# Fitting a nanobody to an ArsR/SmtB transcription factor

How do you grip a surface where greasy leucines sit among histidines and lysines, partly on helices and partly on loops? A binder has to cover the nonpolar groups without leaving the polar ones short of partners. That was the problem posed by this site on a bacterial ArsR/SmtB family transcription factor.

The target sequence: MKELLNYTAAINDEVRLQLLAFLHLHKKLCVCELCESFNMIQSRISRHLKILKNANLLISTRNKAYIYYEINYENKHINVFLSLINDFDLKLPKLKKIECKD

The starting nanobody: QVQLVESGGGSVQAGGSLRLSCAASGYTSSIKILGWFRQAPGKEREGVAALVRPSDDTYYADSVKGRFTVSLDNAKNTVYLQMNSLKPEDTALYYCAALLKLTPYPLDKSEVDYWGQGTQVTVSA

A model of the two together, with the target as the first chain:
């Protein structure tokens, strides 16, 4: 029961539900691309991503100066949450693809 | 429980244009992605273009980028494929496709839940 409460707490937020669907749709993205697509400042996006990662729903990788996030498909519960999200009308922003170079 | 009816196919000379339409009916609220696939004689069915309804993101096969445009009229539940600068290699039976789930692979035929019957496009040299 505690594990389920941890998952439900992590996804009890519209932005975090949108991030899950968005990363499922567009695969691995860097924090900058997520900020641009969601029109949110980096500190807010990073907080949401960290919450989802701590719940084992996302994984992150570092490539030089950039941190990338993607769905943790090795989590045995991830497909249940993605299917649940798919059953509801969740509006998503359009992807703003940028080159994560500095 | 979803039906897809294509129209707008025909014959055209190379360099010409055609616009395909696909009217969706039935339980259309369940459709997450609408797209177009094609099958040339002796070849496997391949993804051409797709539109993701929640975000309006579009996807295109490399062979049609810059020439084809997919669009959606939500009020009519109709997806369109505007095909410009047509080439003989675009000759194929074009199928409308509906996907009920979001997927990172909208041009993969294995992700398709419903198919239309197809409309023929023939491009002569």
């Amino acid at each position: 029961m505690k594990e389920l409460l941890n998952y439900t707490a992590a996804i009890n937020d519209e932005v975090r539900l949108q991030l899950l669907a968005f990363l499922h749709l567009h695969k691995k993205l860097c924090v900058c691309e997520l900020c641009e697509s969601f029109n949110m400042i980096q500190s807010r996006i990073s907080r949401h991503l960290k919450i989802l990662k701590n719940a084992n729903l996302l994984i992150s990788t570092r490539n030089k100066a950039y941190i990338y996030y993607e769905i943790n498909y090795e989590n045995k519960h991830i497909n249940v949450f993605l299917s649940l999200i798919n059953d509801f009308d969740l509006k998503l922003p359009k992807l703003k693809k940028i080159e994560c170079k500095d | 429980q979803v039906q897809l009816v294509e129209s707008g196919g025909g014959s055209v000379q190379a360099g010409g244009s055609l616009r395909l339409s696909c009217a969706a009916s039935g339980y259309t609220s369940s459709i997450k992605i609408l797209g177009w696939f094609r099958q040339a004689p002796g070849k496997e069915r391949e993804g051409v273009a797709a539109l993701v309804r929640p975000s309006d993101d579009t996807y295109y096969a490399d062979s049609v980028k810059g020439r084809f445009t997919v669009s959606l009229d939500n009020a009519k539940n109709t997806v369109y494929l505007q095909m410009n600068s047509l080439k003989p290699e675009d000759t194929a039976l074009y199928y409308c496709a509906a996907l009920l789930k979001l997927t990172p692979y909208p041009l993969d035929k294995s992700e398709v839940d419903y198919w239309g019957q197809g409309t023929q496009v023939t491009v002569s040299a």

Numbering runs sequentially along each chain, not by an antibody scheme. All structures and outcomes here were computed rather than measured, and may be mistaken. Each variant was made from, and compared with, the best design so far, the incumbent.

## K32→E and D56→E

Let's begin in the binder's CDR1, where K32 lay against target N86 and hydrogen-bonded to its backbone. D56, in CDR2, only grazed target K94. With both changed to glutamate, the variant was predicted to bind far more weakly. It had no reliable pose. Glutamate cannot replace lysine as a hydrogen-bond donor, a plausible cause, although the swaps were not separated.

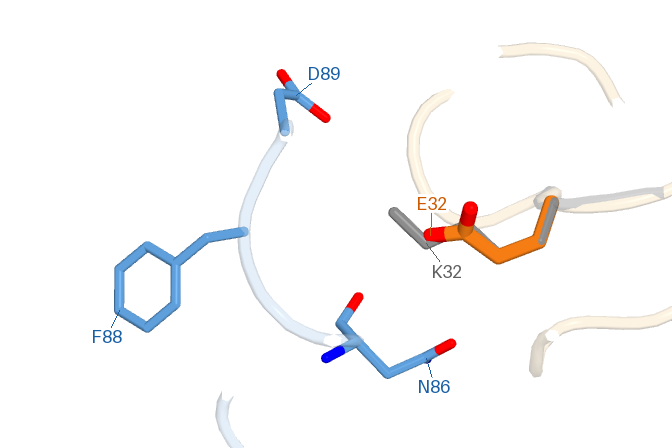
K32→E overlaid on the incumbent's pose, with the old side chain gray, the new one orange, and target N86, F88 and D89 blue. In every panel, a dashed line is a polar contact in that particular model; the text follows the consensus of the predictions, so the two can differ.

## R53→K and Y105→W

R53 in CDR2 had no lasting target contact, while Y105 in CDR3 rested on target K27. The double swap came out ahead in the prediction and became the incumbent. K53 remained unengaged, and W105 hydrogen-bonded through its backbone to K27. The larger ring may have repositioned the loop, but neither swap can take the credit alone.

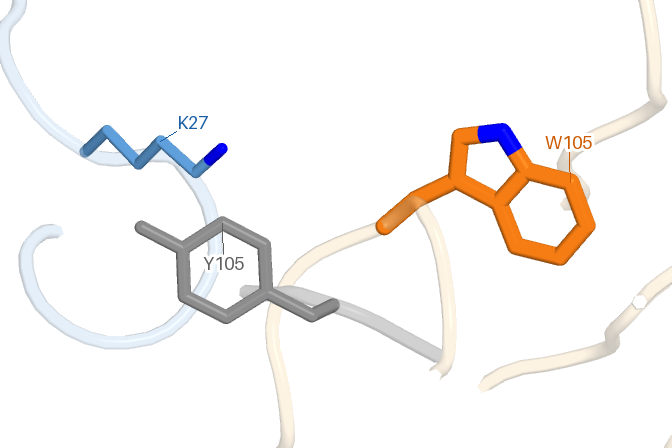
Y105→W beside target K27.

## P54→R

In CDR2, P54 sat against target L92, their backbones joined by a hydrogen bond. With arginine there, predicted affinity decreased sharply. R54 only brushed target L90, K91 and L92, suggesting that a long, charged side chain fitted poorly beside these leucines.

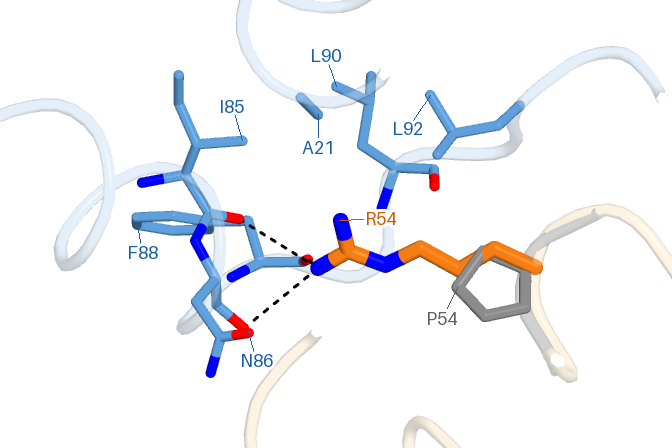
P54→R near target A21, N86, L90 and L92.

## Y59→V and L102→T

The binder's Y59 hydrogen-bonded to target H26, and the backbone of CDR3's L102 to target H24 and N86. This variant scored far below the incumbent, and its placement was uncertain. Losing the tyrosine hydroxyl, the leucine's nonpolar bulk, or both could have been responsible.

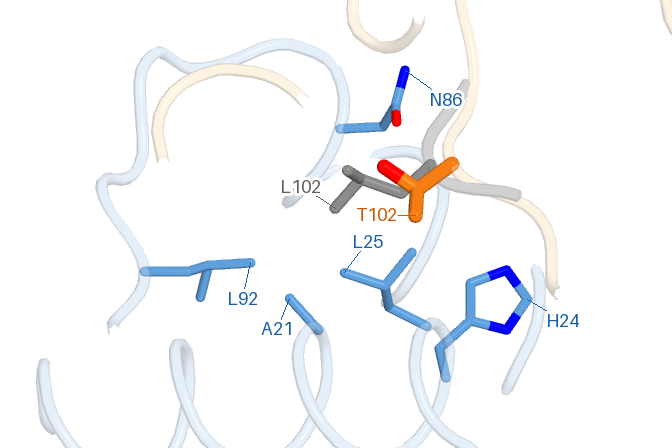
L102→T overlaid on the incumbent's pose, near target A21, H24, N86 and L92.

## P54→S

Serine then replaced the proline that lay against target L92. Predicted affinity was essentially unchanged, and the incumbent stayed. S54 made only glancing contact with target L90 and L92, so the contacts alone did not explain the contrast with arginine. Perhaps small size mattered more than the ring.

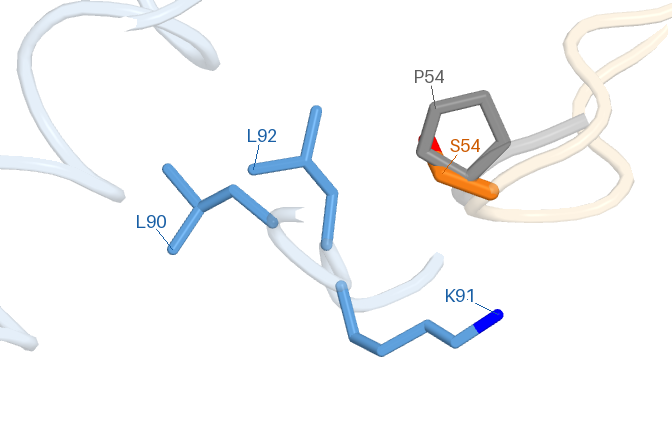
P54→S beside target L90, K91 and L92.

## T103→S

T103 in CDR3 scarcely reached target L25. Trimmed to serine, it came out behind in the prediction. S103 skimmed target H24 and L25, and the bond from the binder's W105 backbone to target K27 disappeared. Threonine's branched side chain may have helped shape the loop.

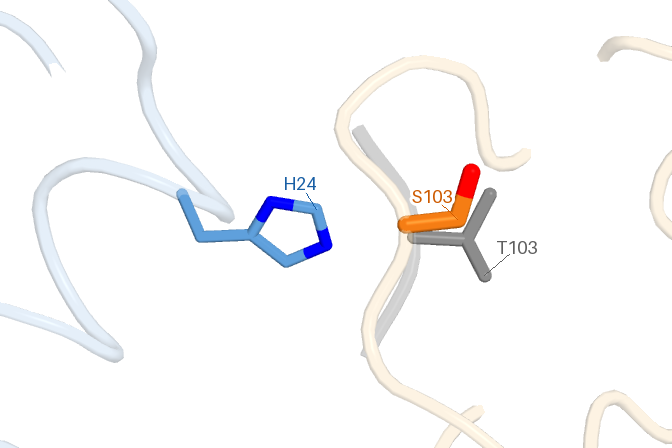
T103→S beside target H24.

## L102→F

The binder's L102, which held target H24 and N86 through its backbone, became phenylalanine. This variant was predicted to bind far more tightly and took over as incumbent. F102 kept those bonds and added packing against target A21 and L92, so the broad ring probably covered a nonpolar patch that leucine had reached poorly.

CDR2 shifted too: P54 now lay against target K91, S55 against K94, and the D56 backbone bonded to K94. In exchange, P54 lost its backbone bond to L92, S55 its packing there, and CDR3's L100 its backbone bond to N86.

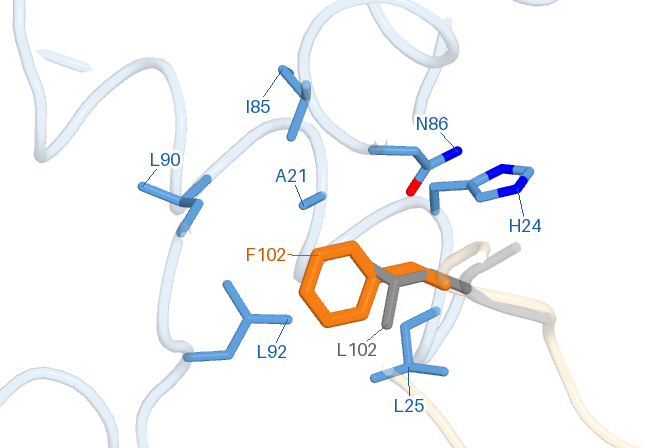
L102→F among target A21, H24, L25, N86 and L92.

## F102→I and P104→M

Here the ring on target A21 and L92 became isoleucine, while P104, which rested on target H24 and L25, became methionine. The pair was predicted to destabilize the complex greatly, and no dependable pose emerged. Less nonpolar coverage or a looser CDR3 might explain it.

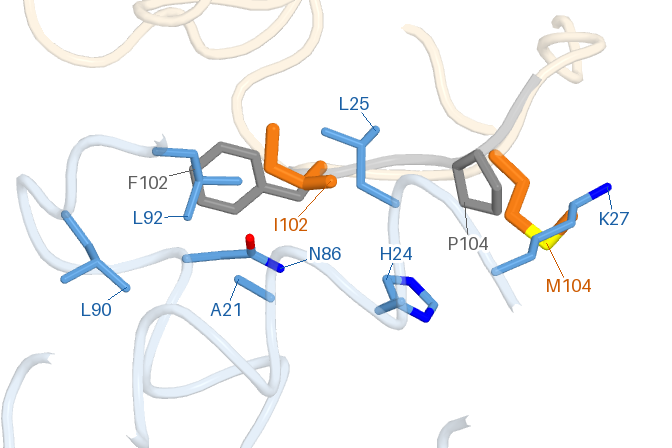
F102→I and P104→M overlaid on the incumbent's pose, near target A21, H24, L25 and L92.

## T103→D

The binder's T103, still only lightly touching target L25, became aspartate. Predicted affinity fell steeply, and the binder could not be placed with confidence. Taken with the serine result, this suggested a structural role for threonine that its sparse contacts did not reveal.

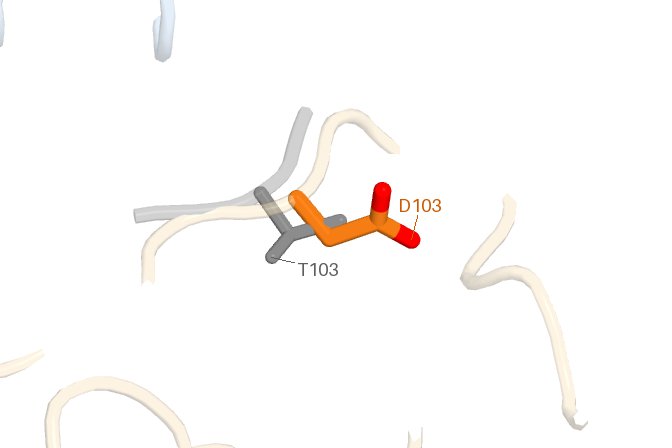
T103→D overlaid on the incumbent's pose, with no target residue close enough to draw.

## K32→W

By now the binder's K32 bonded to the backbones of target N86 and F88, while lying against N86. Tryptophan scored far below it and gave no trustworthy pose. Like glutamate, it lacked the flexible, amine-tipped chain that presumably reached those carbonyls.

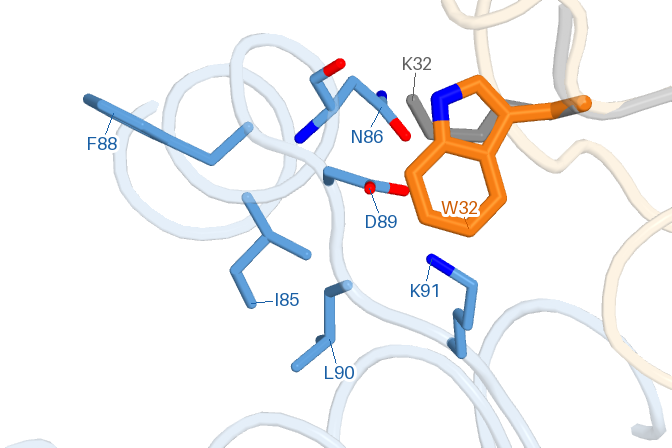
K32→W overlaid on the incumbent's pose, near target N86, F88 and D89.

## D57→I

D57 in CDR2 formed a salt bridge with target K94, hydrogen-bonded to H26 and the L95 backbone, and nestled against these residues. The isoleucine variant came out far behind in the prediction. Its contacts were uncertain, but a hydrocarbon side chain could supply none of those polar bonds, which was the likely cost.

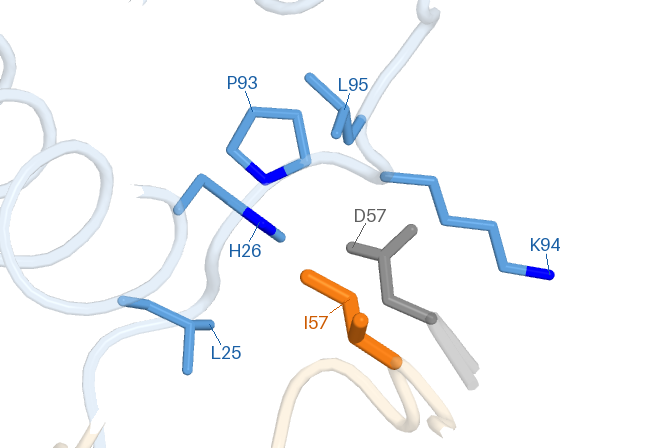
D57→I near target H26, K94 and L95.

## F102→Y and P104→E

These swaps added a hydroxyl to the ring on target A21 and L92, and replaced the proline on target H24 and L25 with an acid. Much weaker binding was predicted, with no settled pose. Either swap may have pushed a polar group against nonpolar surface.

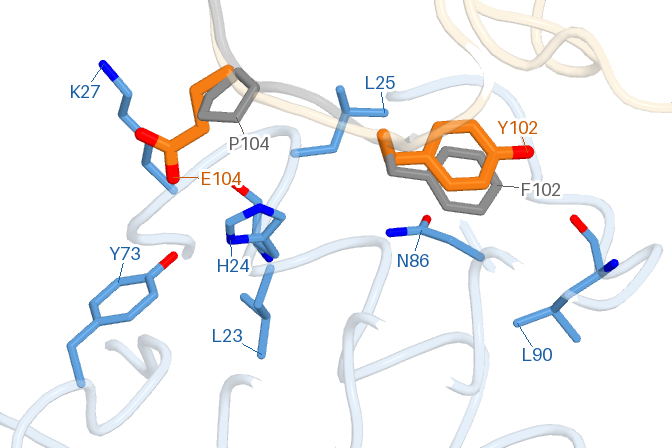
F102→Y and P104→E overlaid on the incumbent's pose, near target H24, L25, K27 and N86.

## V52→H and S55→M

In CDR2, V52 leaned on target L25 and S55 on target K94. Swapping both left the variant scoring far below the incumbent. Its position was unresolved, though with both side chains enlarged, crowding was a reasonable guess.

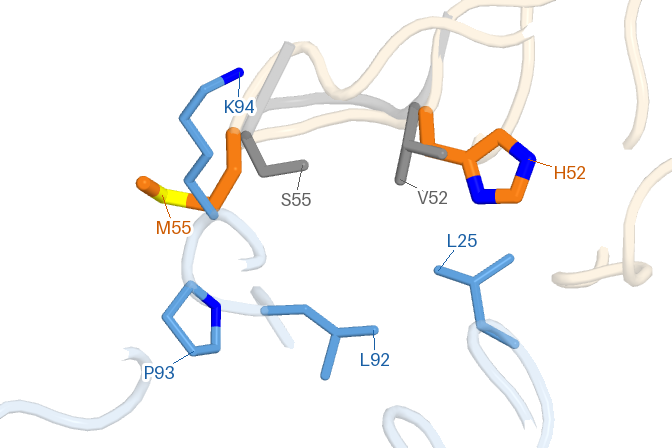
V52→H and S55→M overlaid on the incumbent's pose, near target L25, L92, P93 and K94.

## T103→I and W105→E

Back in CDR3, T103 brushed target L25, and the W105 backbone bonded to target K27. Together these swaps brought a large decrease in predicted affinity and no credible pose. Isoleucine kept threonine's branching, so the missing hydroxyl, the added bulk or the change at 105 may have disturbed the loop.

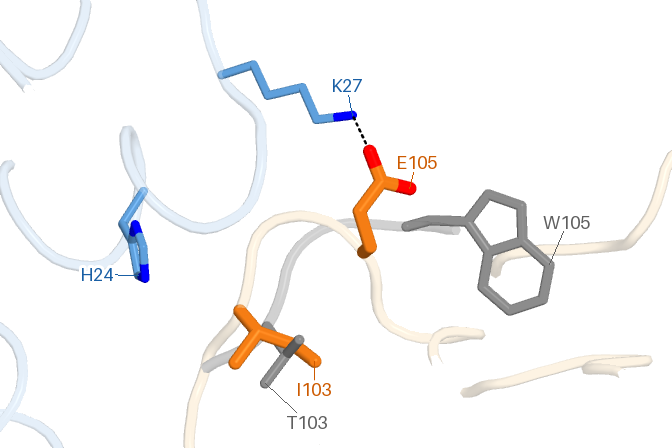
T103→I and W105→E near target H24 and K27.

## V52→Y and L100→S

The binder's V52 sat on target L25, whereas L100 hardly met target N86. In the prediction, this variant finished far behind, without a clear placement. Tyrosine may have been too large beside L25, although serine could also have unsettled CDR3.

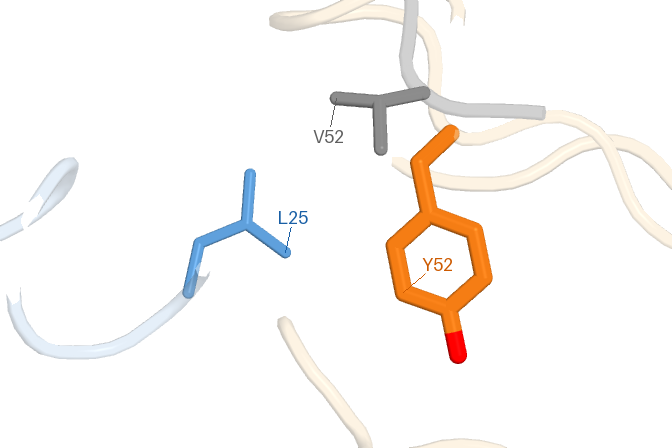
V52→Y beside target L25.

## P54→Y and S55→L

These CDR2 neighbors touched target K91 and K94, respectively. Replacing them was predicted to destabilize the complex severely. No reliable contacts could be read, but the result fitted the idea that this turn had little room for bulk.

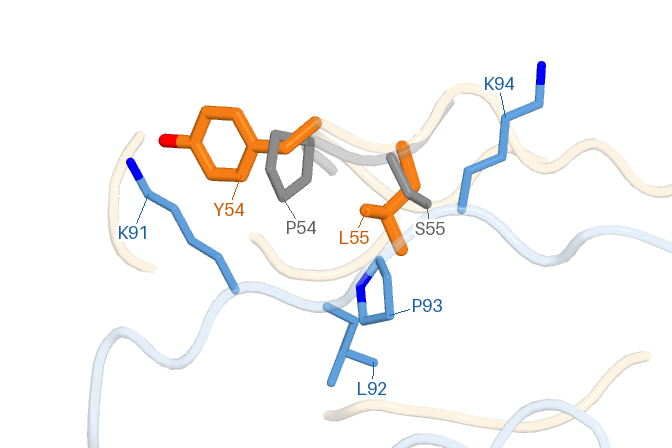
P54→Y and S55→L along target K91, L92, P93 and K94.

## S55→I

The binder's S55, lying against target K94, was changed on its own to isoleucine. The variant was predicted to bind much more weakly. I55 did pack against target P93 and K94, yet W105 lost its backbone bond to target K27. Extra bulk may have gained local contact while displacing the binder elsewhere.

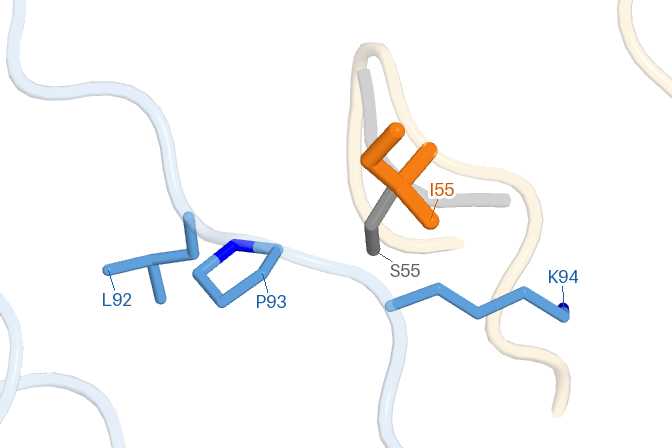
S55→I beside target L92, P93 and K94.

## F102→D

Aspartate replaced the binder's ring on target A21 and L92, at the position whose backbone held H24 and N86. It scored far below the incumbent and could not be reliably positioned. A short, charged group was probably a poor cover for that nonpolar patch.

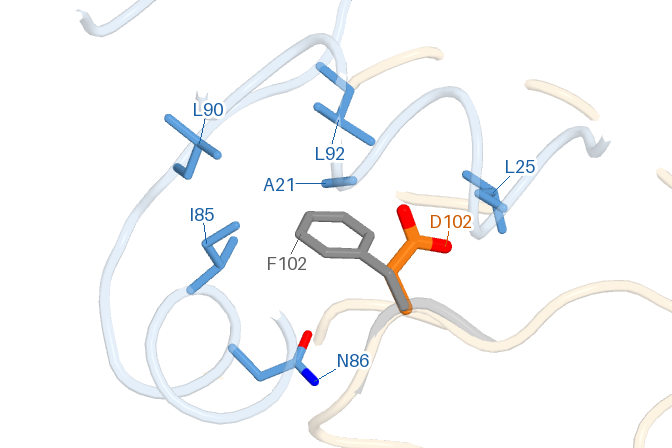
F102→D overlaid on the incumbent's pose, near target A21, L25, N86 and L92.

## S55→D

This swap put an acid where the binder's S55 touched target K94. Predicted affinity dropped heavily, leaving the pose in doubt. A nearby lysine did not guarantee a salt bridge, and aspartate, like the other replacements for this serine, may have been too big.

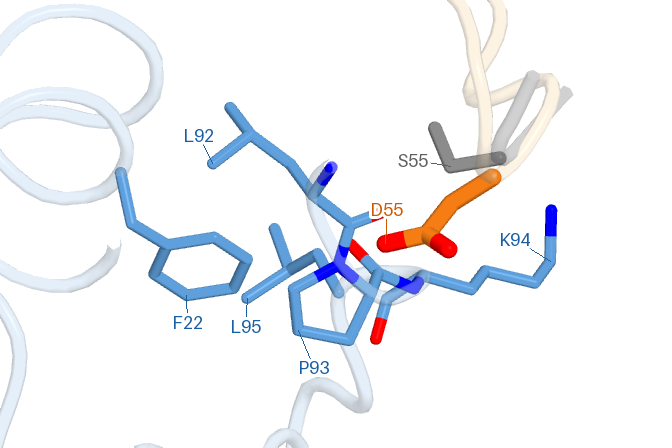
S55→D overlaid on the incumbent's pose, near target L92, P93, K94 and L95.

## R53→K, L102→F and Y105→W together

The best design carried these three swaps. It had a confidently modelled interface and was predicted to bind far more tightly than the starting nanobody.

Its sequence: QVQLVESGGGSVQAGGSLRLSCAASGYTSSIKILGWFRQAPGKEREGVAALVKPSDDTYYADSVKGRFTVSLDNAKNTVYLQMNSLKPEDTALYYCAALLKFTPWPLDKSEVDYWGQGTQVTVSA

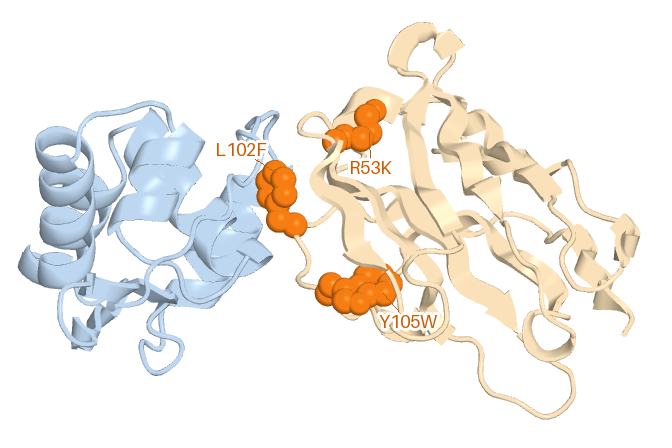
The whole final complex, with the target pale blue, the binder pale orange and the changed side chains as orange spheres.

So what did this target want? The predictions favored a nonpolar aromatic ring at binder position 102, covering target A21 and L92 while its backbone bonded to H24 and N86. Around it they favored polar anchors: lysine at 32 for the target's N86 and F88 backbones, and aspartate at 57 for H26, K94 and L95. They also preferred a small residue at 54, serine at 55 and threonine at 103.

The case for the binder's V52 on L25, Y59 on H26, P104 on H24 and L25, and W105 by K27 was less certain, because these changed only in pairs. What the predictions disfavored was bulk in the CDR2 turn, acid at 55, 102 or 103, and trading a polar anchor for a greasy side chain.